# Editing a nanobody against a Parabacteroides MqsR family toxin

The surface covered by this nanobody is a largely helical patch on an MqsR family toxin, from a type II toxin-antitoxin system of Parabacteroides. It combines polar and hydrophobic side chains from a helix near the N-terminus, the adjoining loop and a second helical stretch. All structures here are computed, and whether an edit strengthens, weakens or maintains binding is likewise assessed by computation rather than measurement.

Target sequence, possibly one domain of the protein: MATEDEVSQFLSQFQTKLTIFNIVFVDREKNRNALMELGITSNMRLEIIKNLVVEDYSHTITDNLLYGYGEMWVFGKDLNGEEIYIKISLGKANKSTICISFHKAEQKMAYPYKNN

Starting nanobody (VHH): QVQLQESGGGLVQAGGSLRLSCAASGRTDSIDISAWFRQTPGKEREFVAAINLVYGVTLYADSVKGRLTISRGNAKNTVSLQMNVLKPDDTAVYYCAAASLKYVGRFQYWGQGTQVTVSS

The predicted pose of the binder on its target:
């Protein structure tokens, strides 16, 4: 589990890369369906991701090299009473950032740094 | 509302060094990221290096990693690109760019560019 400082460092790197290289959303049915189910646009989704903070952090998942994402960072956000599961990665050097998952959470999420 | 001015370009022998500077004026409090891009005629502008001025995070293109260093300059509202072990392939017009973190995938402000020429 990443420390609070490591999450802060990740977010600053992610936000920096997002501004320079943009973001790619993995094309999955759950991700496609999520925008309609949540009643939001793709621009609103992007704004939610841009504004992630350390308190939104849940956990980090190590990719086993099958997809080449490296570490995958999981965040949660409340949107109008719905808990949203967000999984993002820095991606490869000089390439876009990646949103691997953006959809309604299927289980209640833990937030180790919320209200600290 | 922000003006960017590059300086420090010129002609240098392969293996040599140059230091580029970018001075920002105007509403500089809206700048969160400063970056360098470069372009050769007939090719797309390519990313070289960036610095997040809020947190100090730096990013580099693979082609320049270990040879070029972006940092805050000594003068207020400046950033520098220290260029070492220069190669003929580094020959390009170098552009300073600036962005706010509120935008994604684009820079809002660009300088006019400074020519760097590396002779073999």
């Amino acid at each position: 589990m990443a420390t609070e400082d490591e999450v802060s460092q990740f977010l600053s790197q992610f936000q920096t890369k997002l501004t320079i290289f943009n973001i790619v959303f993995v094309d999955r049915e759950k991700n496609r369906n999520a925008l309609m189910e949540l009643g939001i646009t793709s621009n609103m989704r992007l704004e939610i991701i841009k504004n992630l903070v350390v308190e939104d952090y849940s956990h980090t998942i190590t990719d086993n090299l099958l997809y080449g994402y490296g570490e995958m960072w999981v965040f949660g956000k409340d949107l109008n009473g719905e808990e949203i599961y967000i999984k993002i990665s820095l991606g490869k050097a000089n390439k876009s950032t990646i949103c691997i998952s953006f959809h309604k959470a299927e289980q209640k999420m833990a937030y180790p740094y919320k209200n600290n | 509302q922000v003006q960017l001015q590059e300086s420090g370009g010129g002609l240098v022998q392969a293996g040599g060094s140059l230091r580029l500077s970018c001075a920002a004026s105007g509403r500089t409090d809206s700048i969160d990221i400063s970056a360098w891009f470069r372009q050769t005629p007939g090719k797309e502008r390519e990313f070289v290096a960036a610095i997040n001025l809020v947190y100090g995070v730096t990013l580099y293109a693979d082609s320049v990693k270990g040879r070029l260093t972006i940092s805050r300059g000594n003068a207020k509202n400046t950033v520098s690109l220290q260029m070492n072990v220069l190669k003929p392939d580094d020959t390009a017009v170098y552009y300073c760019a600036a962005a706010s973190l509120k935008y994604v995938g684009r820079f809002q402000y660009w300088g006019q560019g400074t020519q760097v020429t590396v002779s073999s």

Numbering is sequential along each chain and follows no antibody scheme. Edits are always in the binder, and each mutant is made from and compared with the running best.

In the starting model, binder I33 in CDR1 rests against target T16 and T19, while framework F47 meets target I20 and F21. CDR2 residues N52, Y55, V57 and L59 cover target S12, Q13, T16 and K17. CDR3 makes backbone hydrogen bonds to target L18, T19 and K50, and its V104 lies against target L18, N22, L46 and K50.

## 1. S100N

The CDR3 edit S100N is predicted to be neutral. Serine only grazes target T19, and asparagine does the same. The longer polar side chain finds no new partner, so the starting design remains the running best.

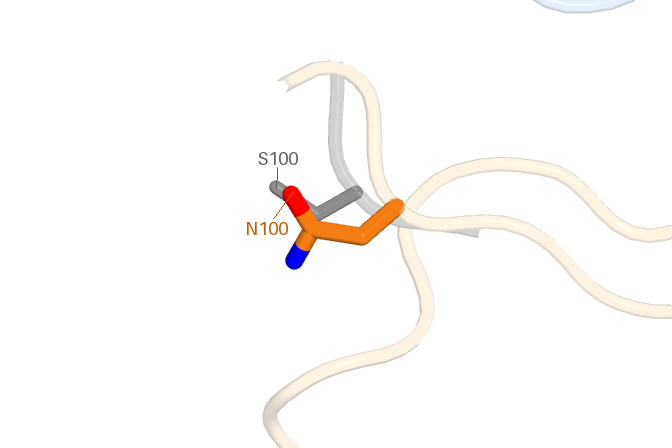
S100N, with no target residue near enough to draw; close-ups show the old side chain in gray, the new one in orange and target residues in blue. Throughout, dashed lines are the polar contacts of just the one model drawn; the text counts only contacts that most of the models share.

## 2. S100G and K102Y

With S100G and K102Y together in CDR3, the mutant is predicted to bind far worse. Beforehand, S100 brushes target T19 and the backbone of K102 hydrogen-bonds to target K50; afterwards, the nanobody cannot be placed reliably. Glycine may loosen the loop, or the aromatic ring may fit poorly, but the effects cannot be separated. Both edits are discarded.

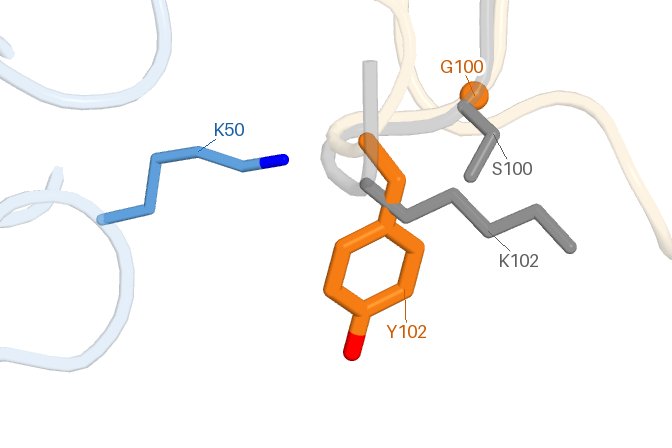
K102Y and S100G, shown with target K50.

## 3. G105Y

G105Y, also in CDR3, is expected to hurt severely. The glycine hydrogen-bonds through its backbone to the backbone of target L18 and T19, whereas the tyrosine mutant has no dependable binding orientation. Such a close approach of two main chains probably leaves no room for a ring, and may need a conformation that glycine adopts most easily. G105 is retained.

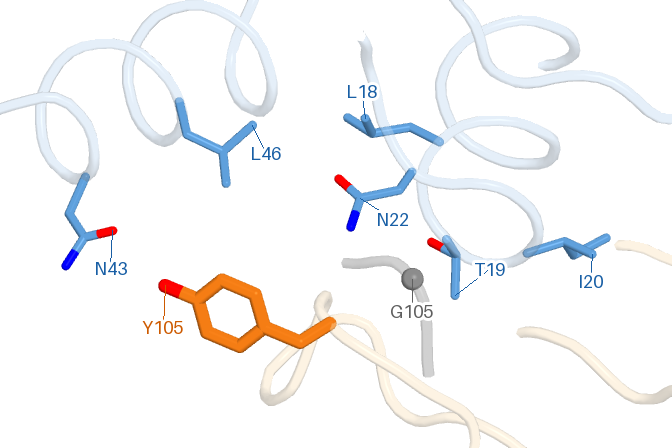
G105Y laid onto the earlier design's pose, with target L18, T19, I20, N22, N43 and L46.

## 4. S34T

After S34T in CDR1, the modelled interface improves. Neither serine nor threonine touches the target consistently, so contacts do not explain the gain. The β-branched threonine might steady the strand next to binder I33. This mutant becomes the running best.

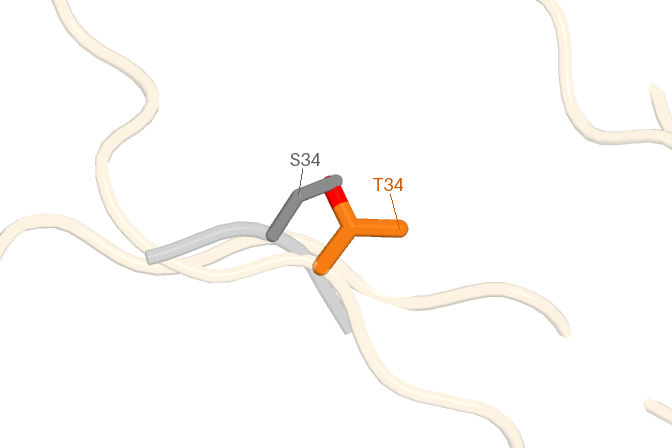
S34T, with no target residue near enough to draw.

## 5. S100N

On the T34 background, S100N leaves predicted binding about the same. Position 100 stays in marginal contact with target T19. Elsewhere, binder L59 loses its contact with target K17 at no evident cost. The edit is not kept.

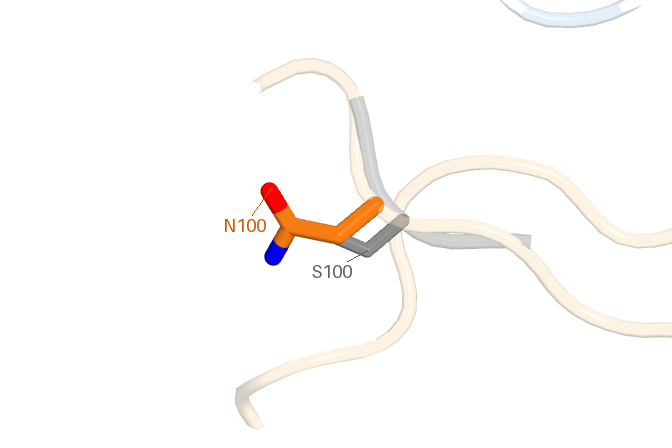
S100N, with no target residue in drawing range.

## 6. S30T and F107L

The pairing of S30T in CDR1 with F107L in CDR3 is predicted to be beneficial. Position 30 has no persistent target contact with either side chain. F107 lies against target I20, which the smaller, still hydrophobic leucine only skims. Meanwhile, binder L101 gains contact with target Q15, and binder Y55 loses a hydrogen bond that it makes to Q15 in the running best.

A small resettling of CDR3 could be responsible, but neither edit can be credited alone. Both are carried forward into the new running best.

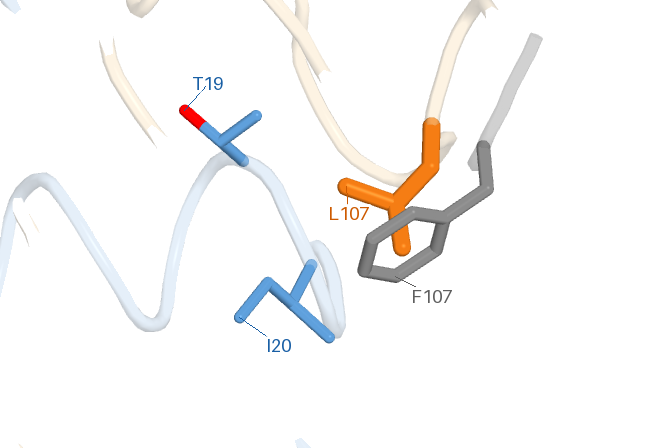
F107L, shown with target T19 and I20.

## 7. S100N

Added to this running best, S100N is expected neither to help nor to hurt. Asparagine, like serine, just reaches target T19. The neighbouring binder L101 gains a backbone hydrogen bond to T19, but this brings no overall advantage, and S100 stays.

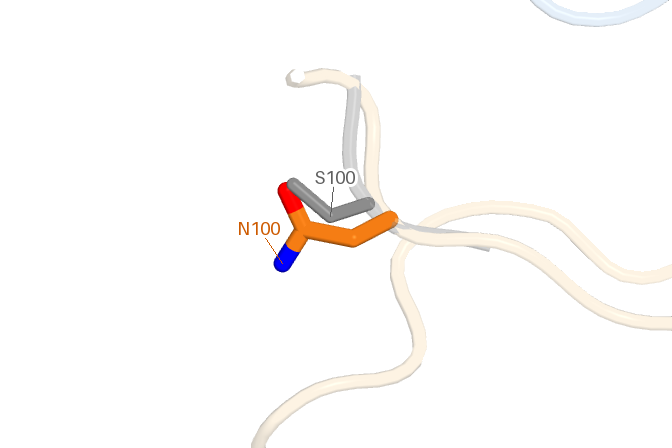
S100N, with no target residue close enough to appear.

## 8. G105Y and L107F

When G105Y is combined with the reversion L107F, the modelled interface deteriorates sharply. The running best has backbone bonds from G105 to target L18 and T19, and a light contact from L107 to target I20. The mutant yields no trustworthy arrangement of the complex. G105Y is the likely cause, since it is damaging alone in mutant 3, while F107 is compatible with the starting interface. Neither edit is kept.

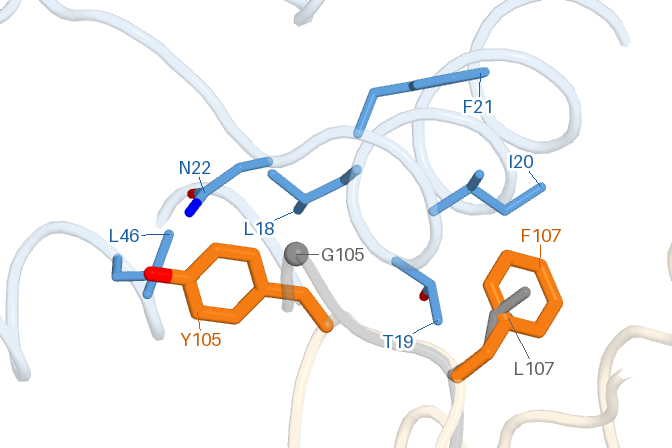
G105Y and L107F laid onto the earlier design's pose, with target L18, T19, I20, F21, N22 and L46.

## 9. L59D and G105W

The mutant carrying L59D in CDR2 and G105W in CDR3 is predicted to bind much worse. In the running best, L59 rests on target Q13 and T16, and G105 pairs with the target backbone at L18 and T19. With both replaced, the nanobody's position becomes uncertain.

Tryptophan probably crowds the backbone pairing, as tyrosine appears to. Aspartate also puts a charge where a nonpolar side chain lay, although its separate effect is unknown. The running best is unchanged.

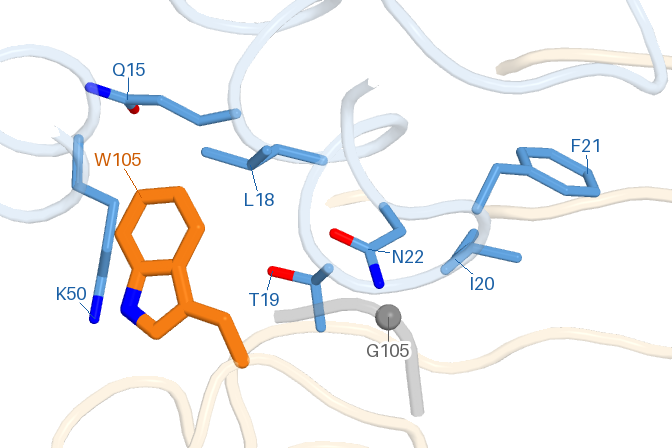
G105W laid onto the earlier design's pose, with target Q15, L18, T19, I20, F21, N22 and K50.

## 10. I33L

In CDR1, I33L is predicted to be neutral. Leucine covers target T16, T19 and I20 just as isoleucine does, suggesting that the threonine methyl groups and the I20 side chain accept either aliphatic shape. Binder F47 gains contact with target I20, and binder L101 a backbone hydrogen bond to target T19, without a net benefit. I33 is retained.

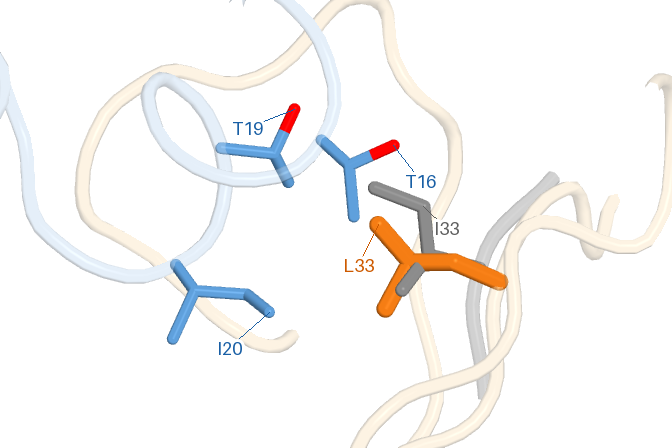
I33L, shown with target T16, T19 and I20.

## 11. L101M

The CDR3 edit L101M is expected to help. Leucine sits against target Q15, whereas the flexible, unbranched methionine makes glancing contacts with target Q15, T19 and K50. Binder Y55 now lies against Q15 and hydrogen-bonds to it, while binder Y103 loses its backbone bond to T19.

Methionine may fit this crowded spot more easily and leave Q15 accessible to Y55, though the mixed contact changes do not settle the cause. This mutant becomes the running best.

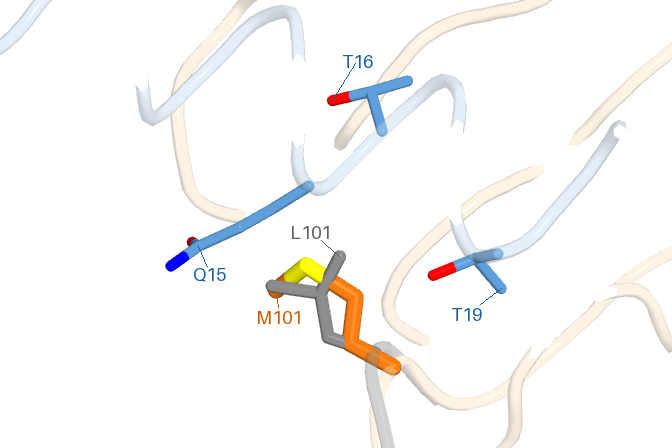
L101M, shown with target Q15, T16 and T19.

## 12. Y55L

With Y55L in CDR2, the modelled interface holds steady. Tyrosine contacts target S12 and Q15 and hydrogen-bonds to Q15; leucine keeps only the S12 contact. The interaction with Q15 therefore seems dispensable, which makes it a doubtful explanation for the gain in mutant 11. Y55 stays in the running best.

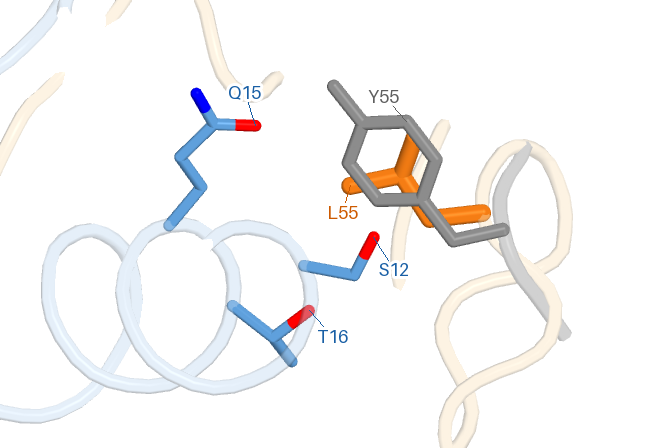
Y55L, shown with target S12, Q15 and T16.

## 13. S100N

Next to M101, S100N makes no appreciable difference to predicted binding. Both side chains remain at the fringe of target T19, so changing the adjacent residue apparently opens no useful role for the amide. Serine is kept.

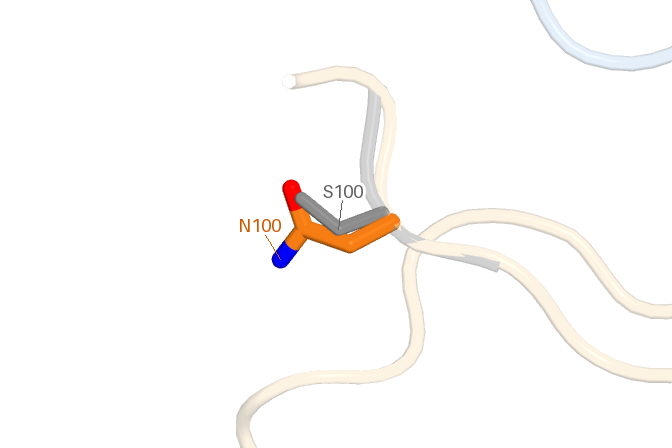
S100N, with no target residue near enough to show.

## 14. Q108G

Q108G, near the end of CDR3, is predicted to be neutral. Neither glutamine nor glycine engages the target in a lasting way. The side chain appears unnecessary for the interface, and any added flexibility seems tolerated. The edit is not carried forward.

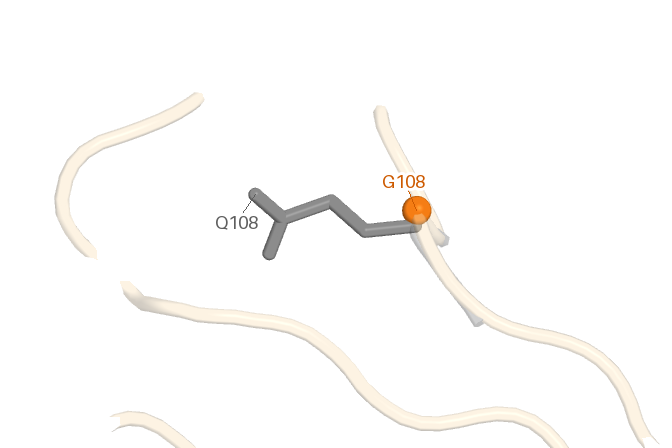
Q108G, with no target residue in drawing range.

## 15. Y55L and S100N

Combining Y55L with S100N gives a mutant predicted to bind about as well as the running best. Leucine keeps the contact with target S12 but gives up those with Q15, and asparagine still grazes target T19. Binder V57 also loses contact with target Q13. These losses suggest some slack at this CDR2 edge of the interface. Neither edit is adopted.

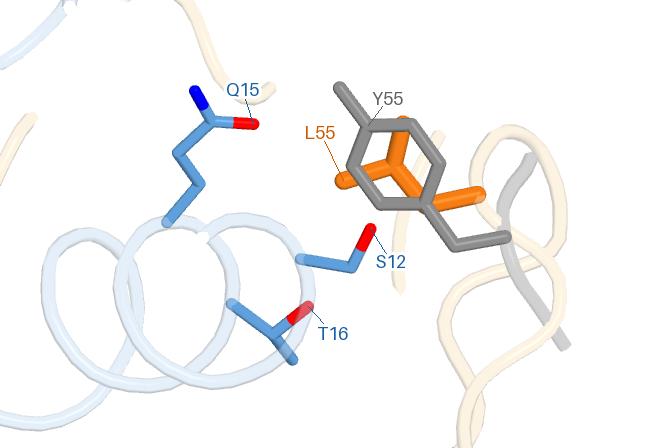
Y55L, shown with target S12, Q15 and T16.

## 16. R106A

The CDR3 edit R106A is expected to leave binding essentially unchanged. Alanine preserves the hydrogen bond that arginine's backbone makes with the backbone of target T19. The position thus appears to contribute through its main chain, with little need for a long, charged side chain. The running best keeps R106.

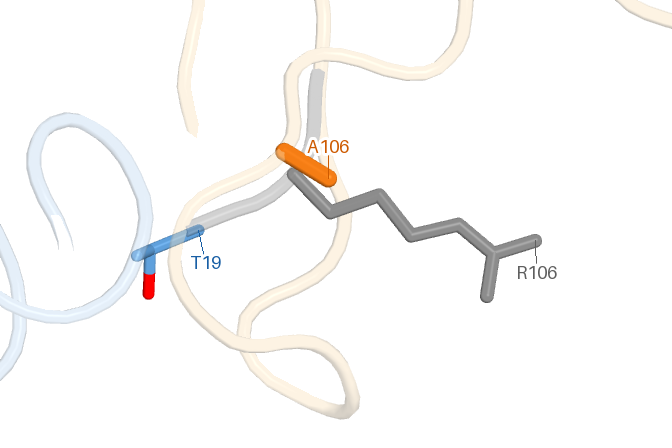
R106A, shown with target T19.

## 17. N52Y

N52Y in CDR2 is predicted to be strongly deleterious. Asparagine both nestles against target T16 and hydrogen-bonds to it, whereas tyrosine contacts target S12 instead. Binder Y55 also loses its contacts with S12 and Q15, including its hydrogen bond.

The ring probably cannot fit where the compact amide does and displaces its neighbour. Since the Q15 contacts are expendable in the Y55L mutants, losing T16 and disturbing CDR2 are the likelier causes. N52 is retained.

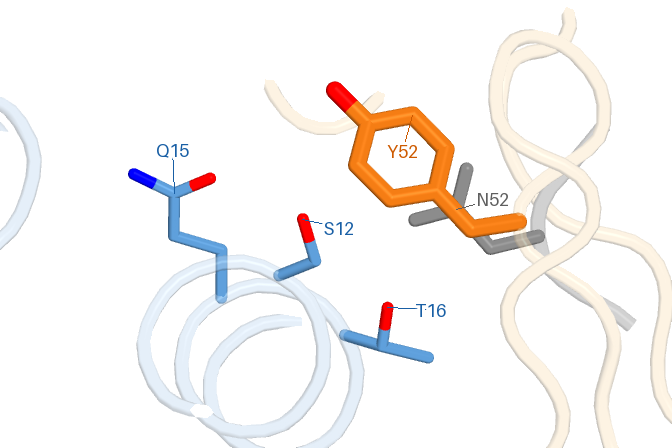
N52Y, shown with target S12, Q15 and T16.

## 18. I33N

With I33N in CDR1, the modelled interface deteriorates greatly. Isoleucine lies snugly against target T16, T19 and I20, but asparagine only brushes the threonines and no longer reaches I20. Binder Y55 loses its packing against target Q15, and a regained backbone bond from binder Y103 to T19 does not compensate. Given that leucine is tolerated, this site seems to need nonpolar bulk, which the amide cannot supply. The edit is rejected.

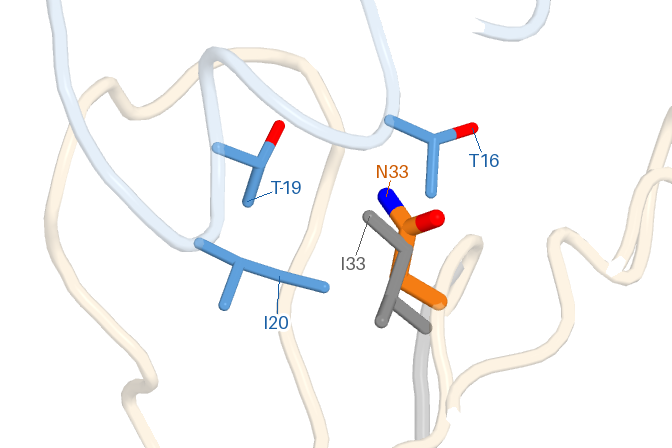
I33N, shown with target T16, T19 and I20.

## The final design

The overall best is mutant 11, which carries S30T, S34T, L101M and F107L. It is predicted to bind far better than the starting nanobody, and its interface is modelled with confidence.

Final sequence: QVQLQESGGGLVQAGGSLRLSCAASGRTDTIDITAWFRQTPGKEREFVAAINLVYGVTLYADSVKGRLTISRGNAKNTVSLQMNVLKPDDTAVYYCAAASMKYVGRLQYWGQGTQVTVSS

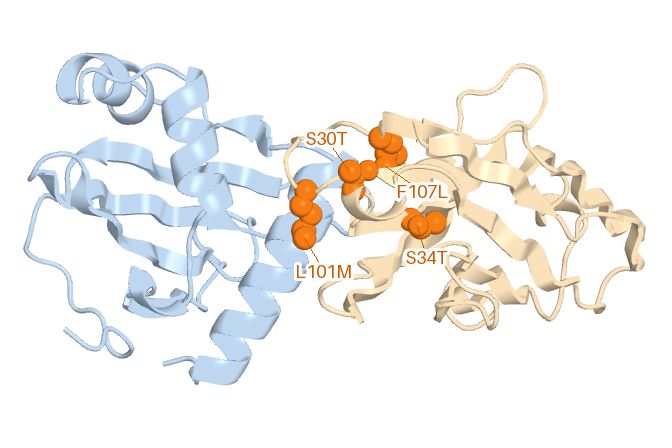
The whole final complex, with the target in pale blue, the binder in pale orange and side chains that differ from the start as orange spheres.

## What the target wants from a binder

The predictions favor a binder that fits closely around target T16 and L18 to I20. Binder position 33 suits an aliphatic residue, isoleucine or leucine, over T16, T19 and I20. Position 52 suits the compact, hydrogen-bonding asparagine beside T16. Glycine at 105 lets CDR3 pair with the backbone of L18 and T19, and position 106 adds to that pairing with either arginine or alanine.

Around this core, the final model places binder V104 against target L18, N22 and L46, F47 against target F21, and L107 against target I20. Binder V57 and L59 cover target S12, Q13, T16 and K17, and the backbone of binder K102 bonds to target K50. The individual importance of these contacts is not established.

The predictions also favor threonine at binder position 34, methionine at 101, and T30 together with L107, for reasons the contacts do not fully explain. Y55L, S100N and Q108G make little difference. The edits to avoid are aromatic rings at 105 or 52, a polar amide at 33, and the combinations of S100G with K102Y and of L59D with G105W.